The starting design is a 117-residue nanobody modelled against a GNAT family N-acetyltransferase from Actinomycetes. It sits across a set of the target's strands and their adjoining loops.

Target sequence: MDSTAATVTDNPDKRRFELTADGRLAGFAEYRLDADTITFIHTEVDQAFSGRGLGSVLARGALDDARRRGLRVVTECPFIRGWIAKHPDYSDLVSGSAPEPAAGSADSADPDPASGR

Starting nanobody: QVQLAESGGGLVQPGGSLRLSCSASGGISSINYMGWYRQAPGKQRELVASITMRGKPYTNYADSVKGRFTISRDNVEKRVYLEMNNLKPEDTAVYYCNAEVSFIEYWGQGTQVTVSS

The predicted pose of the binder on its target:
Amino acid sequence: MDSTAATVTDNPDKRRFELTADGRLAGFAEYRLDADTITFIHTEVDQAFSGRGLGSVLARGALDDARRRGLRVVTECPFIRGWIAKHPDYSDLVSGSAPEPAAGSADSADPDPASGR
Amino acid sequence: QVQLAESGGGLVQPGGSLRLSCSASGGISSINYMGWYRQAPGKQRELVASITMRGKPYTNYADSVKGRFTISRDNVEKRVYLEMNNLKPEDTAVYYCNAEVSFIEYWGQGTQVTVSS
Repeated sequence: MDSTAATVTDNPDKRRFELTADGRLAGFAEYRLDADTITFIHTEVDQAFSGRGLGSVLARGALDDARRRGLRVVTECPFIRGWIAKHPDYSDLVSGSAPEPAAGSADSADPDPASGR
Repeated sequence: QVQLAESGGGLVQPGGSLRLSCSASGGISSINYMGWYRQAPGKQRELVASITMRGKPYTNYADSVKGRFTISRDNVEKRVYLEMNNLKPEDTAVYYCNAEVSFIEYWGQGTQVTVSS
């Protein structure tokens, strides 16, 4: 995975985190934000970028940002839910747990969401 | 070759109403969202309202228009509407339709809305 070519940023106008790869939009994770809770609704990676582990980059970037902001996480999105299940160092976010457990190691075999949820 | 066609702008007195419409046409595979931005002279373009075009609709509004403006969609016709009520002089701007189709952002030509006594 070429993580140096990919970045994840928040776009509050569109209520989503955006994955940029190769200078263009490659994917996004849509959310609803209510007080101290972020709910992930739908995740999509452009088919042109699928199979490169970029969905995992997107999930990690979004969840790291939620942790920095002290947000609790609710997952309506199957991709983000499945990703958290495979990365238990992020499970503390889901039940309104306190922020900032020690960082865990990332799994290098993360799946991609195909061109949609 | 996505094309966005806007209509409904014009001159209106304070307290009046306008309805903007925007339709997307061309080789449309999927639309992620549609919405409206506006730009007054000398100001940055700002979000007015947006709506997701897939699945359940999720809307976002600028604080300055909440309770006065309503965005709605027609997914079959690839169209969005902006009902603007209780218009104020500060709503004067060029209003741009915005859409994201297949991870590419498109903009309309803009329609002038002028609120003046």

Residues are numbered sequentially along each chain, without an antibody numbering scheme. All structures and effects here are computed rather than measured, with each outcome resting on how a structure predictor scores the interface.

In the nanobody's CDR1, Asn32 touches target Phe28, and Tyr33 hydrogen-bonds to Lys14. In CDR2, Arg54 forms salt bridges with target Glu30 and Glu44, while Tyr58 rests on Ile41. In CDR3, Glu100 and Glu105 pair with target Lys14, and Phe103 lies along the stretch from Leu25 to Phe28.

## Asparagine at 103

With asparagine in place of the binder's Phe103, computed binding goes down sharply. The original ring covers target Leu25, Ala26, Gly27 and Phe28 and reaches Glu44 and Asp46. The mutant has no reliable placement, plausibly because a small polar amide cannot cover that largely nonpolar surface.

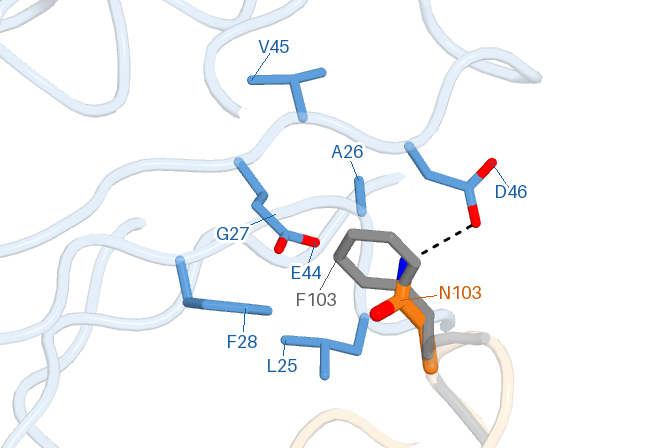
Asparagine in place of Phe103 near target Leu25 to Phe28 and Glu44 to Asp46, with the old side chain gray, the new one orange and the target blue. Here and below, any dashes link polar atoms that lie close in one sampled model; the text follows the consensus of the predictions, so the two can differ.

## Serine at 103

Serine in place of Phe103 is expected to hurt badly. Again the model cannot place the nanobody with confidence. Target Ala26 and Gly27 have little bulk of their own, so the binder probably has to supply it, and serine offers very little.

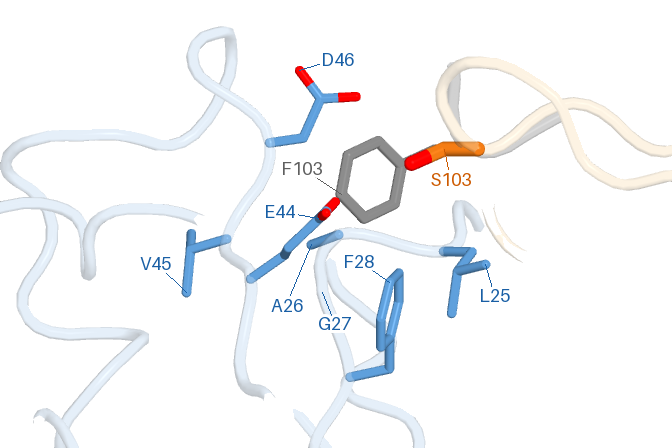
Serine in place of Phe103, with target Leu25 to Phe28 and Glu44 to Asp46.

## Asparagine at 54, leucine at 100

This mutant has asparagine in place of Arg54 and leucine in place of Glu100, and it is superior by the score. It becomes the current lead, carrying both changes forward.

Arg54 gives up its two salt bridges and its contact with target His42, while Asn54 only grazes Glu44. Glu100 had paired with target Lys14 and Arg16 but also sat near the like-charged Glu18. Leu100 instead nestles against Leu25 and Phe28.

The nanobody shifts, too. Its Asn32 gains a hydrogen bond to Glu44, and its Tyr33 moves from Lys14 to Arg16 and Phe28, while framework contacts with Pro12 and Asp13 are lost. Extra nonpolar contact may outweigh the lost charge pairs, though neither change can be credited alone.

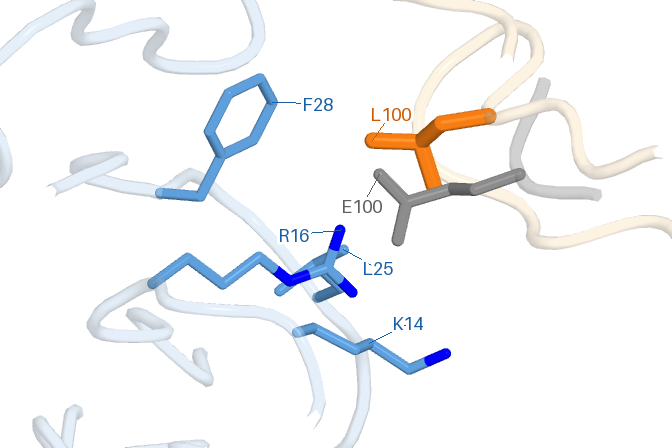
Leucine in place of Glu100, with target Lys14, Arg16, Leu25 and Phe28.

## Tyrosine at 103

Tyrosine in place of Phe103 is far inferior to the current lead by the score. The phenylalanine, which now also touches target Val45, gains only a hydroxyl, yet the docking becomes uncertain. The site appears to want a purely nonpolar ring of just the original size.

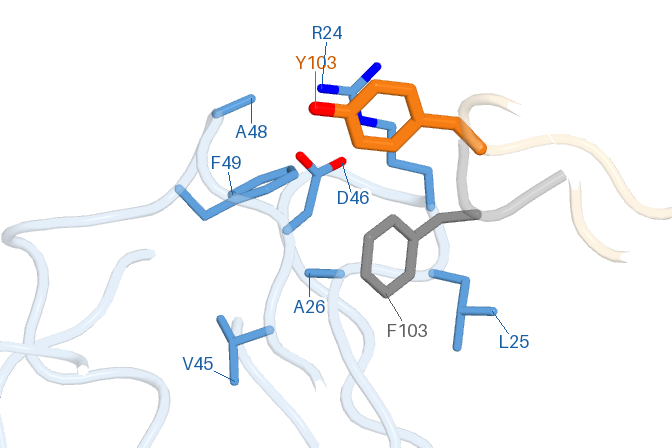
Tyrosine in place of Phe103, overlaid on the lead's pose near target Leu25, Ala26, Val45, Asp46 and Phe49.

## Alanine at 59

Computed binding falls steeply with alanine in place of the binder's Thr59. Threonine only brushes target Ile41, so the contacts do not explain why the mutant lacks a dependable pose.

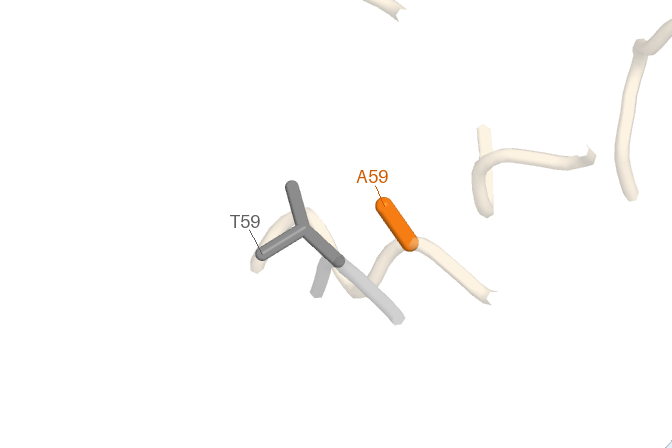
Alanine in place of Thr59, with no target residue close enough to draw.

## Phenylalanine at 100

Phenylalanine in place of Leu100 is expected to hurt a great deal. Leucine fits against target Leu25 and Phe28, whereas the mutant finds no convincing arrangement. Both side chains are hydrophobic, which suggests that the larger, flat ring is the wrong shape for this space.

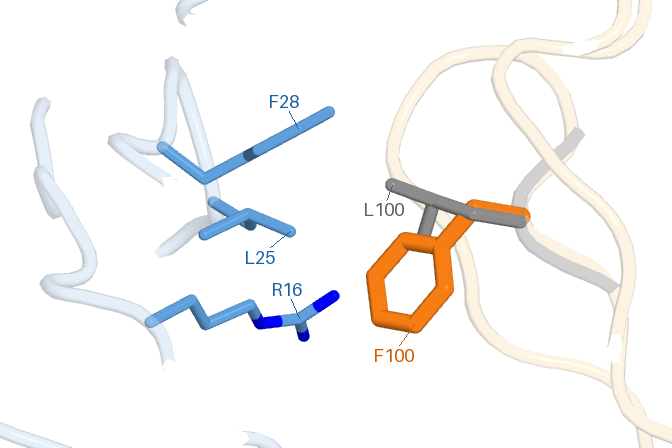
Phenylalanine in place of Leu100, overlaid on the lead's pose with target Arg16, Leu25 and Phe28.

## Serine at 52

With serine in place of Thr52, computed binding goes up, and this mutant becomes the current lead. Threonine leaned on target His42, while serine only skims His42 and Glu30. Elsewhere, the binder's Asn60 gains a hydrogen bond to target Arg15. Dropping a methyl group may let the surfaces settle together, since serine's own contacts hardly account for the gain.

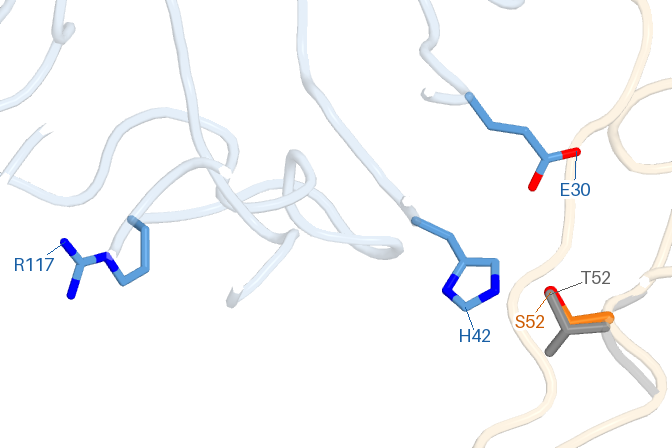
Serine in place of Thr52, with target Glu30, His42 and Arg117.

## Tyrosine at 50

A mutant with tyrosine in place of Ser50 is much inferior by the score. The binder's serine makes only glancing contact with target Glu30, and with tyrosine the model loses confidence in the complex. There may be no room for a ring here.

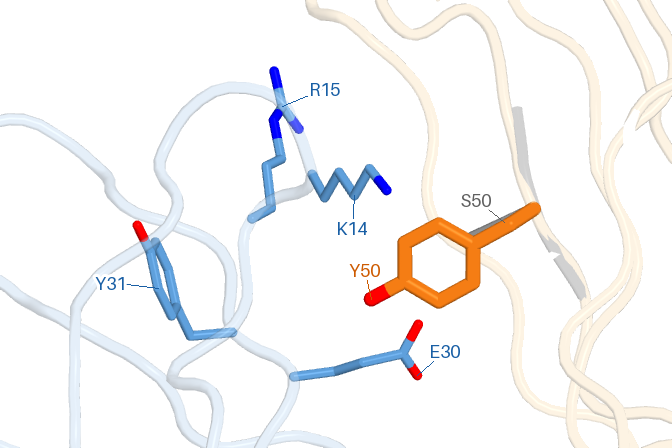
Tyrosine in place of Ser50, overlaid on the lead's pose with target Lys14, Arg15, Glu30 and Tyr31.

## Tyrosine at 54

Tyrosine in place of Asn54 sends computed binding far down. In the current lead, the asparagine hydrogen-bonds to target Glu44, but the mutant cannot be positioned reliably. Arginine and asparagine both dock, so a rigid ring may be the problem more than length.

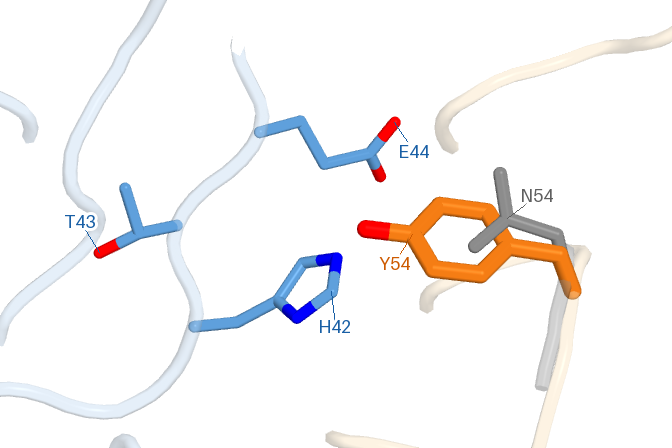
Tyrosine in place of Asn54, overlaid on the lead's pose with target His42, Thr43 and Glu44.

## Lysine at 32, tryptophan at 105

Together, lysine in place of Asn32 and tryptophan in place of Glu105 are expected to hurt severely. Asn32 touches target Phe28 and hydrogen-bonds to Glu44, while Glu105 forms a salt bridge with Lys14. No trustworthy pose emerges. Tryptophan cannot keep the charge pair and lysine may be too long, but either change could be responsible.

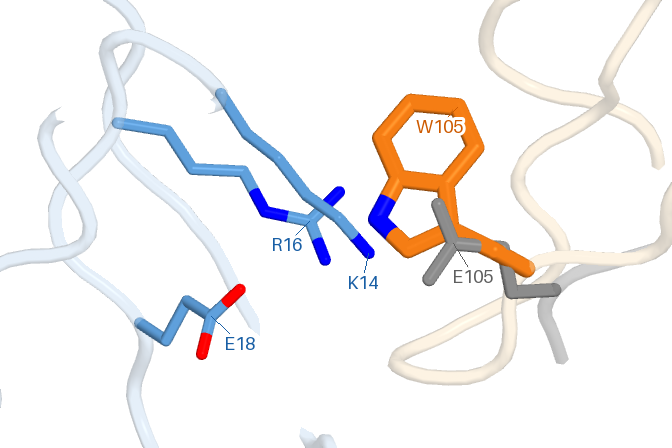
Tryptophan in place of Glu105, overlaid on the lead's pose with target Lys14, Arg16 and Glu18.

## Tryptophan at 58

By the score, tryptophan in place of Tyr58 is greatly inferior. Tyrosine rests on target Ile41 and His42. The mutant still docks, and its larger ring keeps His42 but trades Ile41 for Pro78. Losing the hydrophobic contact with isoleucine may be what costs it.

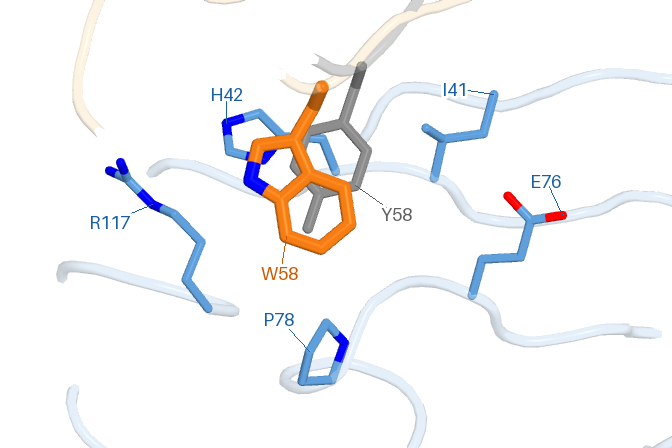
Tryptophan in place of Tyr58, with target Ile41, His42, Glu76 and Pro78.

## Proline at 33

Proline in place of Tyr33 is expected to help, and it is carried into the new current lead. Tyrosine hydrogen-bonded to target Arg16 and touched Phe28. Proline gives up that bond but sits against both Phe28 and Glu30.

The binder's Ser52 now hydrogen-bonds to Glu30, and both Ser52 and Asn54 press against His42. In exchange, Asn32 loses its packing with Phe28 and Glu44, and Asn54 its hydrogen bond to Glu44. The compact proline may let CDR2 seat more snugly.

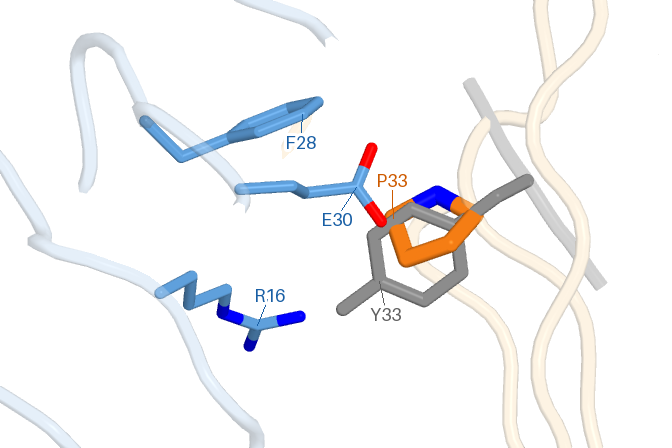
Proline in place of Tyr33, with target Arg16, Phe28 and Glu30.

## Proline at 52

Computed binding drops heavily with proline in place of Ser52, and the nanobody's position becomes unclear. Proline has no hydroxyl to preserve serine's hydrogen bond to target Glu30, and it may also distort the backbone beside His42.

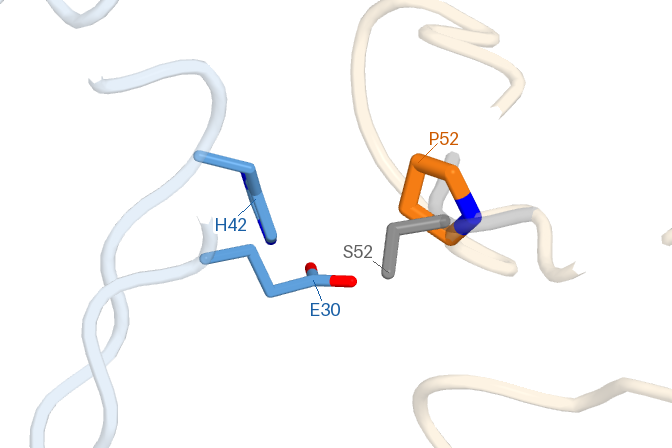
Proline in place of Ser52, overlaid on the lead's pose with target Glu30 and His42.

## Aspartate at 59

Aspartate in place of Thr59 is expected to hurt greatly, leaving no credible pose. Thr59 now makes a backbone hydrogen bond to target Arg32, which aspartate could in principle keep. Since alanine also fares poorly, threonine's branched side chain may help hold this part of the nanobody in an extended shape.

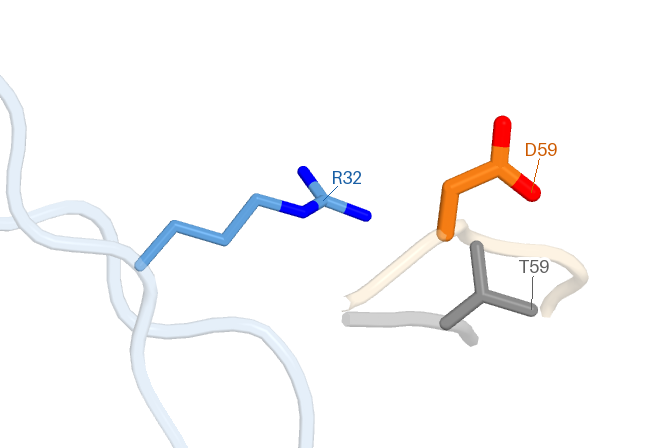
Aspartate in place of Thr59, overlaid on the lead's pose with target Arg32.

## Tyrosine at 52, valine at 103

Combining tyrosine in place of Ser52 with valine in place of Phe103 gives a mutant far inferior by the score. The model cannot settle on a placement. Tyrosine may crowd target Glu30 and His42, and valine may leave the surface around Gly27 uncovered, though the two effects cannot be separated.

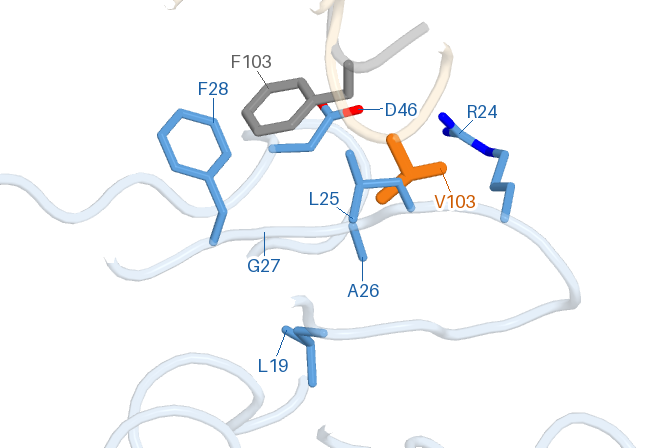
Valine in place of Phe103, overlaid on the lead's pose with target Leu25 to Phe28 and Asp46.

## Glutamine at 52, arginine at 103

With glutamine in place of Ser52 and arginine in place of Phe103, computed binding plunges. Glutamine could hydrogen-bond to target Glu30, as serine does, and arginine could pair with Asp46, but no reliable complex appears. Either the extra length at 52 or the loss of the nonpolar ring could be the cause.

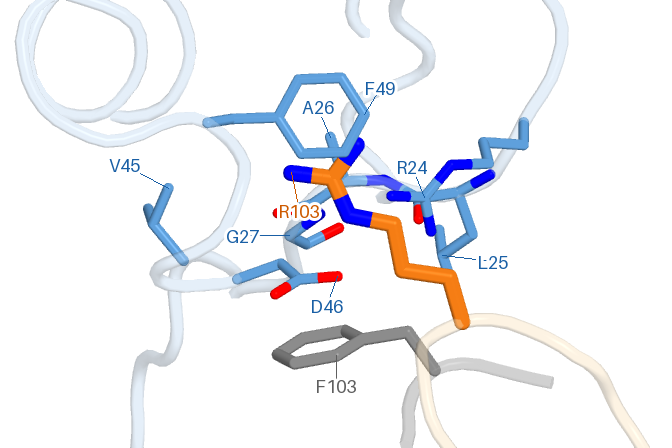
Arginine in place of Phe103, overlaid on the lead's pose with target Leu25 to Gly27, Val45 and Asp46.

## The resulting design

The best design has proline in place of Tyr33, serine in place of Thr52, asparagine in place of Arg54 and leucine in place of Glu100. It is far superior to the start by the score, and its interface is predicted with confidence.

Final nanobody: QVQLAESGGGLVQPGGSLRLSCSASGGISSINPMGWYRQAPGKQRELVASISMNGKPYTNYADSVKGRFTISRDNVEKRVYLEMNNLKPEDTAVYYCNALVSFIEYWGQGTQVTVSS

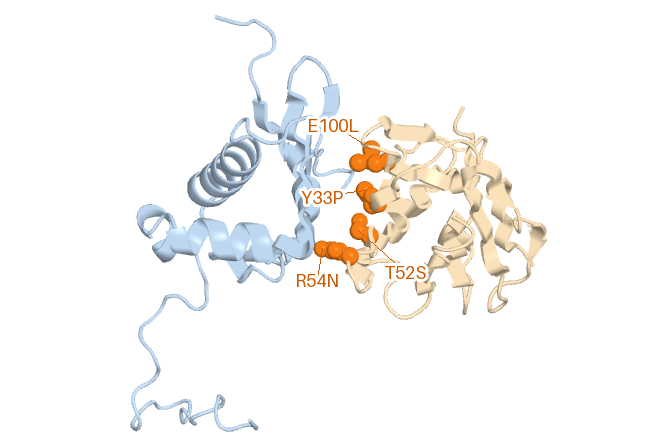
The final complex, with the target pale blue, the binder pale orange and the side chains that differ from the start as orange spheres.

## What this target wants

The predictions favor closely fitted nonpolar cover for the target's Leu25 to Phe28. Binder Phe103 is central, and none of its three single replacements is tolerated. Leu100 and Pro33 add to the contact around Phe28.

Near target Glu30 and His42, the favored binder residues are small and polar: serine at 50 and 52, and asparagine at 54. Tyr58 covers Ile41, and position 59 prefers threonine. Binder Asn32 pairs with Glu44 and Glu105 with Lys14, although their separate contributions are untested.

The predictions argue against rings at 50 and 54, larger side chains at 58 and 100, and proline at 52. Salt bridges need not be kept at all costs, since the design predicted to bind best has fewer than the start.